Target, a DUF2262 domain-containing protein from Capnocytophaga (possibly a single domain of it): MKTITSNDLKNNQATILFNENPLTLVLEPDGEPLENTLKLTNSLIPRLNEMDGKAKKYLAKECLDTYNNKIRGEDKARLDLHSFENQLVLDEISFVGDDFMLFFYKGILEDFTWMASSSDGENFDEFDILT

Starting design, a 75-residue minibinder: MDAYELMRMAVMVSKRYGPKVPLVLSHMILVNAVEMSEEEIQEHKEEVLEEYGEEYEELEEIIDDLIESLKEALQ

Folding the sequences together gives this model.
């Protein structure tokens, strides 16, 4: 994947292709120079396949029981860890400051977004389900 | 504002205080406040503090910063 420069951004955003889908990259400097947020973004891009896999495993671990027992209702089939992971499609990554990443996923239930966040650029430590 | 923008705002406020309050709680506060009047926001703040204030020491300051950030974004 290619390095993203400030000239590649429109409104601090860029779109790339990832696994044949559009992926939106959103940069929020939050008082840091934009270059610091770009450095975070560019450090992630070569590891994107790895980090996508980690985020999906994290979301499945944290969310599968809630999905099966509370969210899906009676209209949708139960999932296992593998099928939950495989249905997630990365929609957007937000980079905040010089250290925070938010991975937003679609694909499980039409109106739901599944978010995993990392405060250290390596491990996912919080999640949320957005509707 | 959409849900992604509100989550980024929750992160920006959370970074000022460290991991004092779960991101999920900060996001919930913002999502509820987006459509509220000033009076409703103060009632919402009081309800959150009543339920979670003993658990999270700096929660009132965090709520105030979340609301202020939201107001600035909505101008």
């Amino acid at each position: 994947m290619k390095t993203i420069t400030s000239n590649d951004l429109k409104n601090n955003q860029a779109t790339i292709l990832f696994n044949e889908n559009p992926l939106t990259l959103v940069l929020e400097p939050d008082g840091e120079p934009l270059e610091n947020t770009l450095k975070l973004t560019n450090s992630l891009i070569p590891r994107l396949n790895e980090m996508d896999g980690k985020a999906k495993k994290y979301l499945a671990k944290e969310c599968l029981d809630t999905y099966n027992n509370k969210i899906r209702g009676e209209d949708k089939a139960r999932l296992d860890l593998h099928s939950f992971e495989n249905q997630l499609v990365l929609d957007e990554i937000s980079f905040v400051g010089d250290d925070f990443m938010l991975f937003f996923y679609k694909g499980i239930l039409e109106d739901f977004t599944w978010m995993a966040s990392s405060s250290d650029g390596e491990n996912f430590d919080e999640f949320d389900i957005l509707t | 504002m959409d849900a992604y923008e509100l989550m980024r705002m929750a992160v920006m406020v959370s970074k000022r205080y460290g991991p004092k309050v779960p991101l999920v709680l900060s996001h919930m506060i913002l999502v509820n406040a987006v459509e509220m009047s000033e009076e409703e926001i103060q009632e919402h703040k009081e309800e959150v503090l009543e339920e979670y204030g003993e658990e999270y020491e700096e929660l009132e300051e965090i709520i105030d910063d979340l609301i202020e950030s939201l107001k600035e974004a909505l101008q």

The site lay mostly on the target's strands, where hydrophobic residues such as F100, L102, F104 and M115 were accompanied by acidic ones, including D91, E92, D99, E126 and D128. The binder met this surface with its first two helices. All structures and outcomes described here were computed, and none was measured in an assay. Each step started from the best design so far and was compared with it.

In step 1, K15Q was predicted to impair binding severely. In the binder's first helix, K15 had formed a salt bridge with target D99 and rested against F100. The variant could not be placed on the target with confidence. Glutamine is polar but neutral, so the missing charge was a plausible cause.

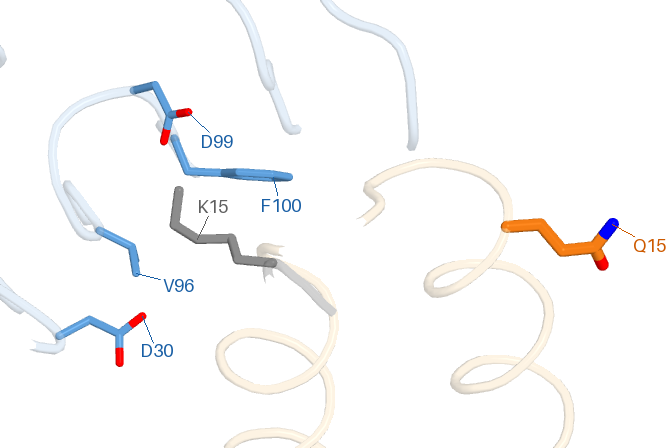
K15Q laid onto the earlier design's pose near target D99 and F100, with the old side chain gray, the new one orange and target residues blue. Only one of the repeated predictions is pictured each time, with dashes for its possible hydrogen bonds; some don't hold up in repeat predictions, and the text doesn't count them.

With Y4F in step 2, the modelled interaction became much weaker. The ring, near the start of the first helix, still lay against target E92, F104 and T113, but the hydrogen bond to D91 disappeared, as did the contact between binder H27 and target L130. Since only a hydroxyl was removed, its bond to D91 probably mattered.

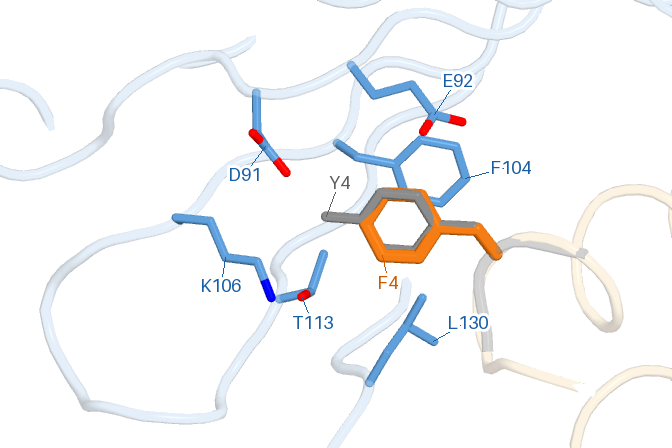
Y4F with target D91, E92, F104 and T113.

Step 3 introduced L23N in the second helix and was predicted to impair binding. Asparagine kept leucine's backbone hydrogen bond and packing with target E126 and added another hydrogen bond to it. Binder V24 also reached E126 and binder K15 reached target V96, while binder M7 lost contact with target D128. These gains did not explain the result, although the loss of leucine's hydrophobic surface may have outweighed them.

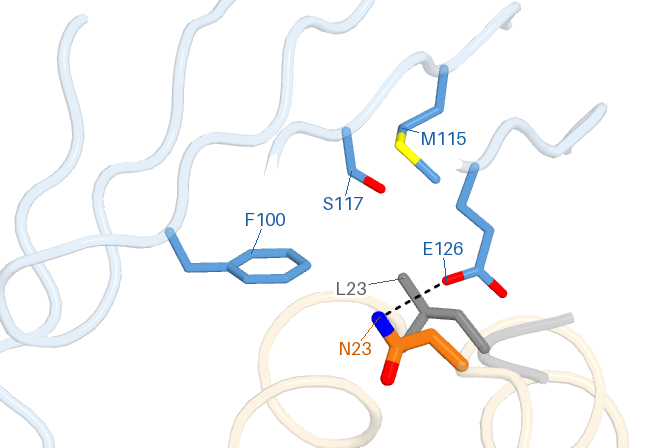
L23N with target M115, S117 and E126.

M7N, in step 4, greatly weakened the modelled interaction. From the first helix, methionine had reached target F104, M115 and D128, whereas the variant had no reliable bound position. A short, polar amide was probably a poor substitute on this largely hydrophobic patch.

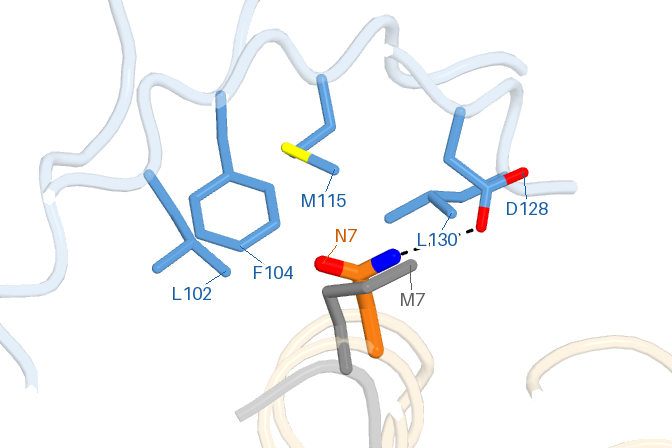
M7N with target F104, M115 and D128.

Step 5 combined L23S+H27L, which was predicted to impair binding strongly. In the second helix, L23 had engaged target E126, and H27 had hydrogen bonded to target D128 and touched L130. The pair removed hydrophobic bulk at one position and a polar group at the other. No dependable arrangement emerged, and the effects of the mutations could not be separated.

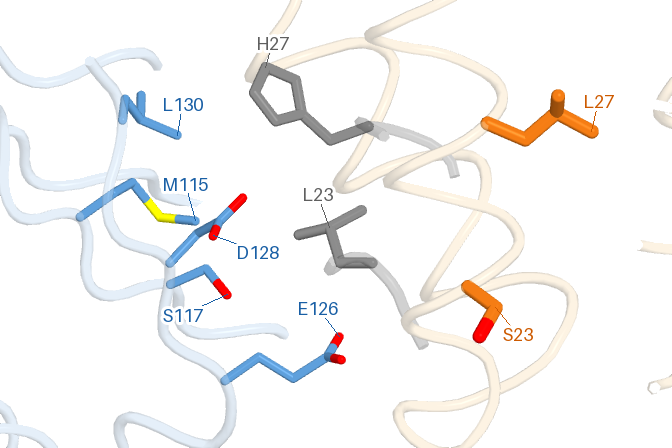
L23S+H27L laid onto the earlier design's pose near target E126, D128 and L130.

In step 6, A3S was predicted to improve binding, and the variant became the best design so far. Serine, at the start of the first helix, touched target L130 just as alanine had. It remained small and made no new hydrogen bond to the target, so the contacts left the gain unexplained.

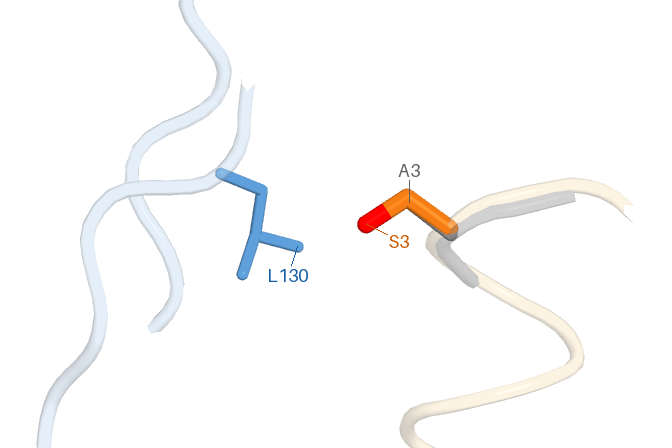
A3S beside target L130.

The modelled interaction got far weaker with S3M+K15M in step 7. Where S3 had sat against target L130, methionine only grazed L130 and T131. At binder position 15, the salt bridge to target D99 and packing on F100 gave way to marginal contact with D30, V96 and D99. Losing the charge fitted step 1, but the larger residue at position 3 could also have contributed.

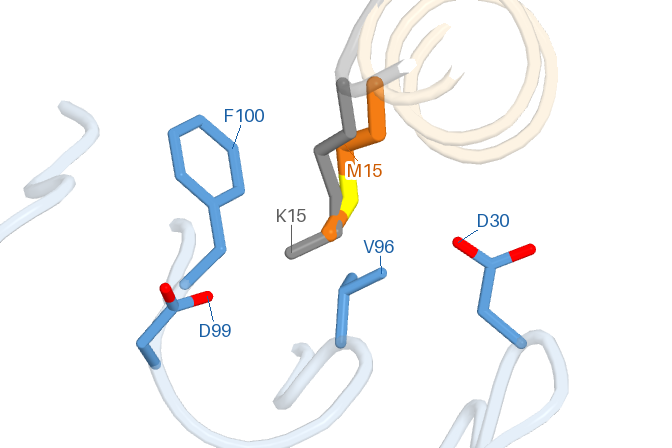
K15M with target D30, V96, D99 and F100.

P19R, in step 8, strengthened the modelled interaction and was carried forward alongside A3S. Proline, in the loop between the first two helices, had made no lasting contact. Arginine lay against target F100 and S119, hydrogen bonded to S119 and formed a salt bridge with D125. Binder M7 also gained target L102, while binder S3 lost L130. Arginine's length and charge probably let the loop use both an aromatic surface and an acid that proline had left untouched.

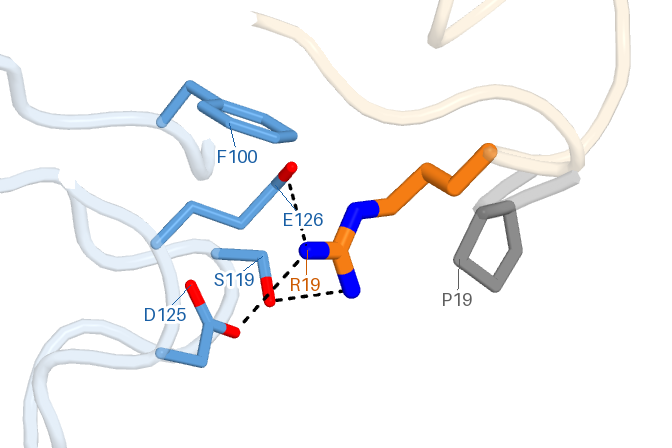
P19R with target F100, S119 and D125.

Step 9, K15Q+P22K, was predicted to impair binding heavily. The binder's loop residue P22 had only brushed target E126, whereas K15 had engaged D99 and F100. The variant's placement was uncertain, as it had been for K15Q alone. A lysine in the loop therefore did not rescue that mutation, although its own effect remained unknown.

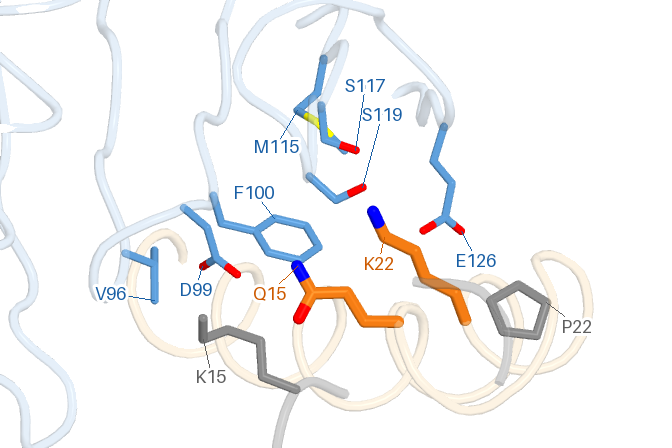
K15Q+P22K laid onto the earlier design's pose near target D99, F100 and E126.

For V11Y+P22N in step 10, the modelled interaction was much weaker. V11, in the first helix, had nestled among target V96, F100 and L102, while P22 had lain at the fringe near target E126. No trustworthy bound structure resulted. Tyrosine may have been too large for the space valine filled, but removing the proline could also have altered the loop.

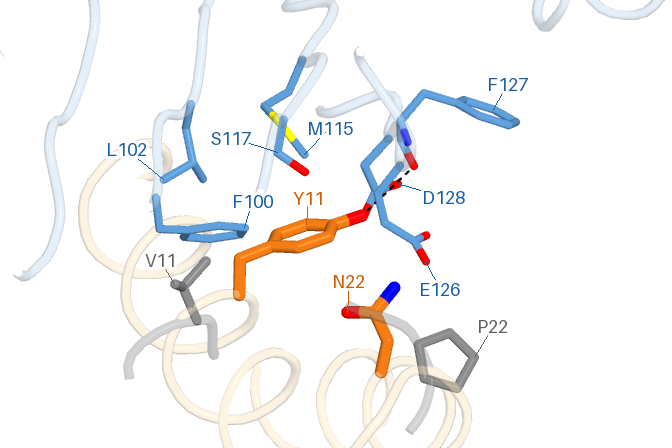
V11Y+P22N with target F100, L102 and E126.

In step 11, M12K left predicted binding essentially unchanged and was not kept. Methionine, in the first helix, had rested against target E28 and D30. Lysine preserved both contacts and added a salt bridge to E28. That brought no clear benefit, possibly because pairing the charges only repaid the cost of drawing them away from water.

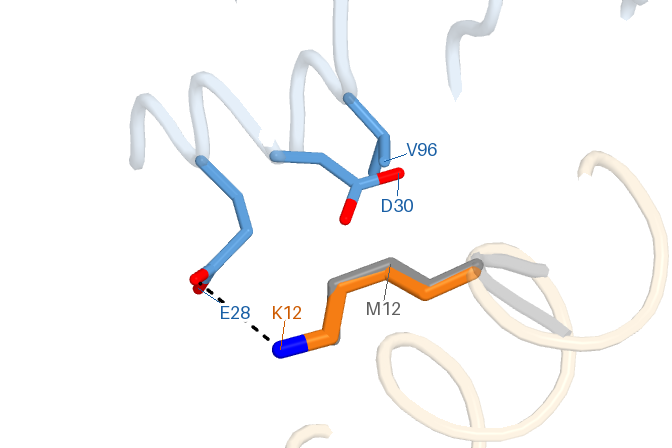
M12K with target E28 and D30.

K15A, in step 12, was predicted to cause a large loss of binding. Alanine offered neither the charge that had paired with target D99 nor the long chain that had lain on F100, and the variant could not be positioned reliably. Together with the glutamine and methionine variants, this suggested that a long neutral side chain was insufficient and a short one no remedy.

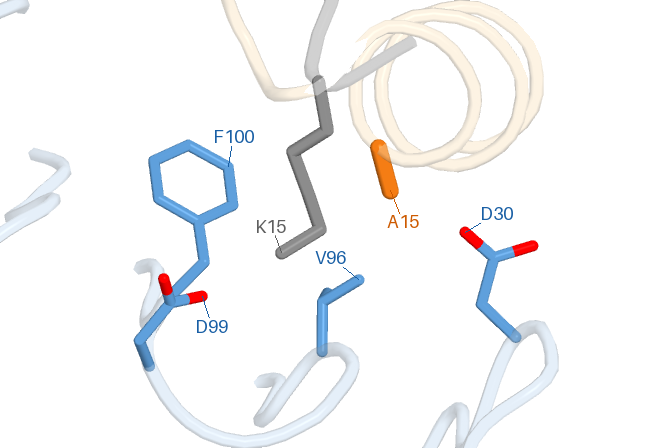
K15A with target D99 and F100.

Step 13 made Y4F+R8Y, and the modelled interaction weakened sharply. F4 kept target F104 and T113 but lost D91 and E92. R8, in the first helix, had formed a salt bridge with target E92, hydrogen bonded to S94 and packed against V26 and S94, whereas tyrosine held no persistent contact. Binder M7, K15 and R19 also lost, respectively, target F104, F100 and the hydrogen bond to S119, although binder H27 regained its bond to D128. Because Y4F had been damaging alone, the share due to R8Y was unclear.

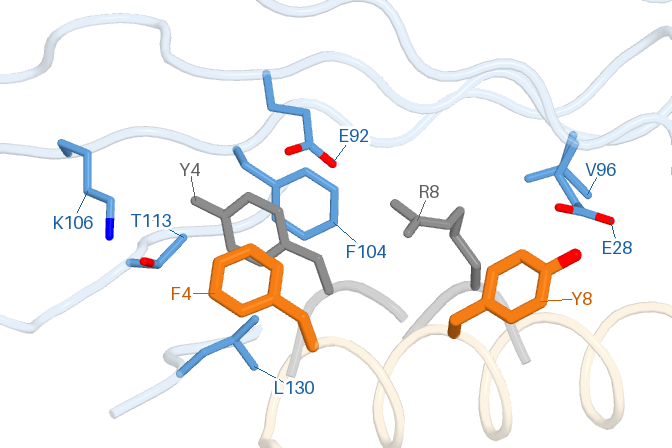
Y4F+R8Y with target E92, F104 and T113.

R8H alone, in step 14, was predicted to impair binding markedly. Histidine hydrogen bonded to target E92 and S94 and still touched S94, but the salt bridge and the contact with V26 were gone. Binder K15 again lost target F100, and binder R19 lost its hydrogen bond to S119. Hydrogen bonds from a shorter, mostly neutral side chain apparently could not replace arginine's reach and charge.

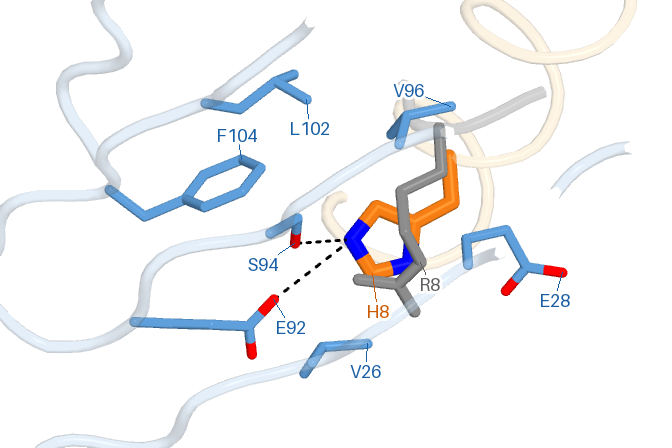
R8H with target V26, E92 and S94.

In step 15, V24N+H27N made the modelled interaction stronger, and both mutations joined A3S and P19R in the best design so far. In the second helix, N24 lay against target D128 as valine had. H27 had by then been only skimming target D128 and L130, whereas N27 hydrogen bonded to D128. Binder S3 recovered target L130, and binder M7 lost L102. An amide is a suitable donor for an aspartate, so that bond may have helped, but neither mutation was tested alone.

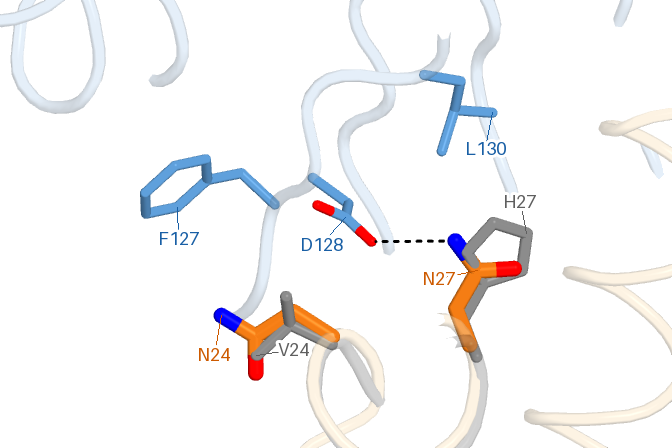
V24N+H27N with target D128 and L130.

M7W, in step 16, was predicted to impair binding substantially. Tryptophan retained methionine's contacts with target F104, M115 and D128, reached L130 and hydrogen bonded to D128, while binder N24 lost contact with D128. The added contacts did not account for the outcome, though the rigid ring may have crowded the interface. Together with M7N, this suggested a need for a flexible hydrophobic side chain of moderate size.

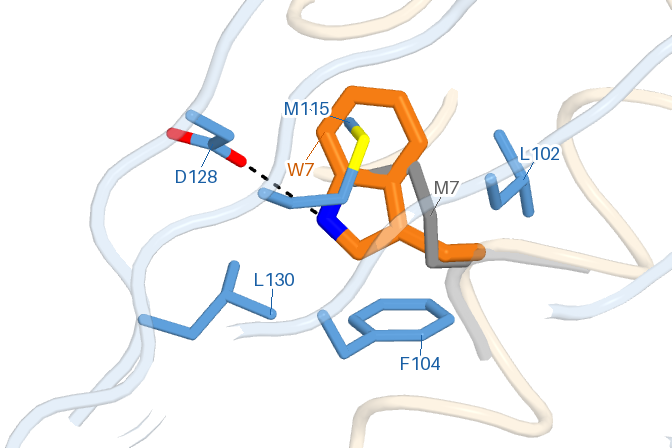
M7W with target F104, M115, D128 and L130.

The modelled interaction became far weaker with V11R in step 17. Valine's fit among target V96, F100 and L102 gave way to a complex whose arrangement was uncertain. Despite the nearby target acids, a long, charged side chain probably did not suit this hydrophobic spot. Excess size was an explanation that also fitted the earlier tyrosine variant.

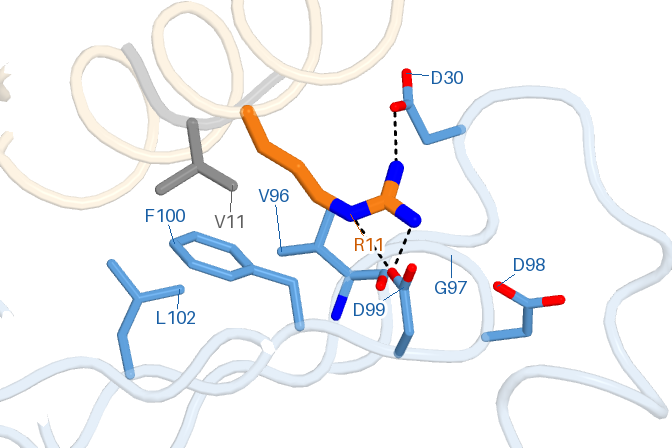
V11R with target V96, D99, F100 and L102.

In step 18, E35I made no appreciable difference to predicted binding and was not adopted. Neither glutamate nor isoleucine at this binder loop position made sustained contact with the target, consistent with little effect from exchanging a charge for a hydrophobic group there.

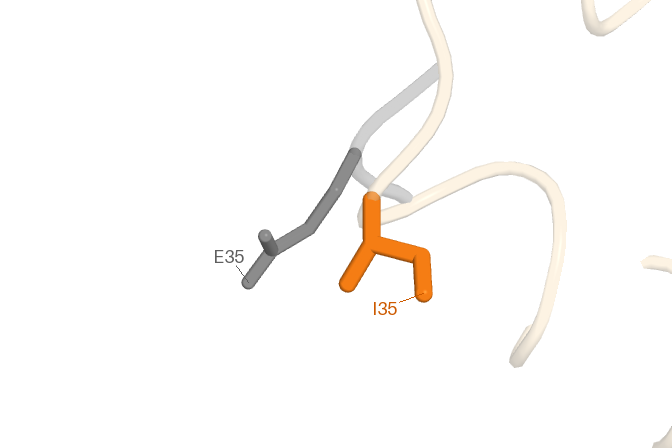
E35I, with no target residue close enough to be drawn.

With H44F in step 19, the modelled interaction stayed about the same, and the mutation was left out. The position lay in the binder's third helix, away from the site, and neither ring engaged the target.

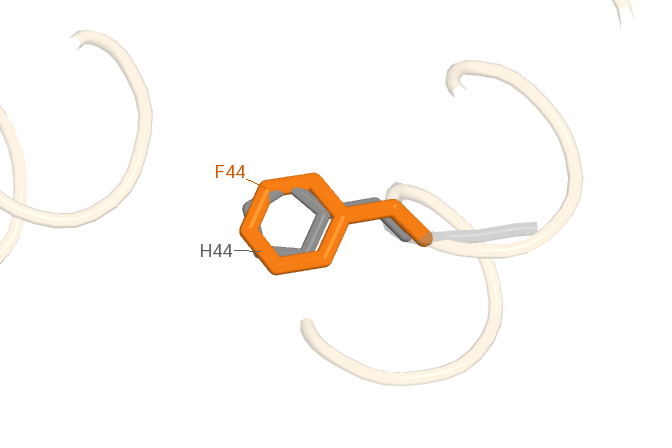
H44F, with no target residue near enough to appear.

The best design overall came from step 15 and carried A3S+P19R+V24N+H27N. It was predicted to bind far better than the starting design, with a confidently modelled interface.

Final design: MDSYELMRMAVMVSKRYGRKVPLNLSNMILVNAVEMSEEEIQEHKEEVLEEYGEEYEELEEIIDDLIESLKEALQ

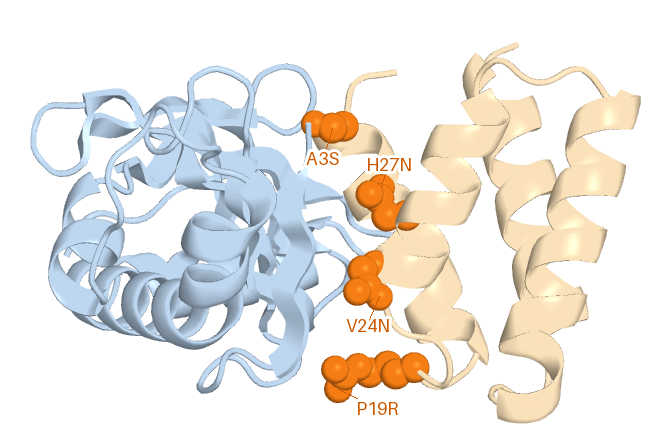
The whole final complex, with the target pale blue, the binder pale orange and the side chains that differ from the start as orange spheres.

Overall, the predictions favored a closely fitted hydrophobic center with polar partners for the surrounding target acids. The binder's first helix carried much of the interface. It called for a flexible hydrophobic residue at position 7 against target F104 and M115, and a compact one at position 11 among target V96, F100 and L102. Around these, the preferred residues were Y4, with its hydroxyl bonded to target D91, and the long, positively charged R8 and K15, paired with target E92 and D99.

Elsewhere on the binder, the predictions favored arginine at loop position 19, reaching target F100, S119 and D125, leucine at 23 beside target E126, and asparagines at 24 and 27, supported only as a pair, beside target D128. Serine was preferred to alanine at position 3 for no evident reason, while the mutations at 12, 35 and 44 made little difference. The changes to avoid were removing the hydroxyl at 4 or the charge at 8 or 15, introducing a small polar residue at 7 or 23, and adding bulk at 7 or 11. An extra hydrogen bond or salt bridge did not by itself ensure better predicted binding.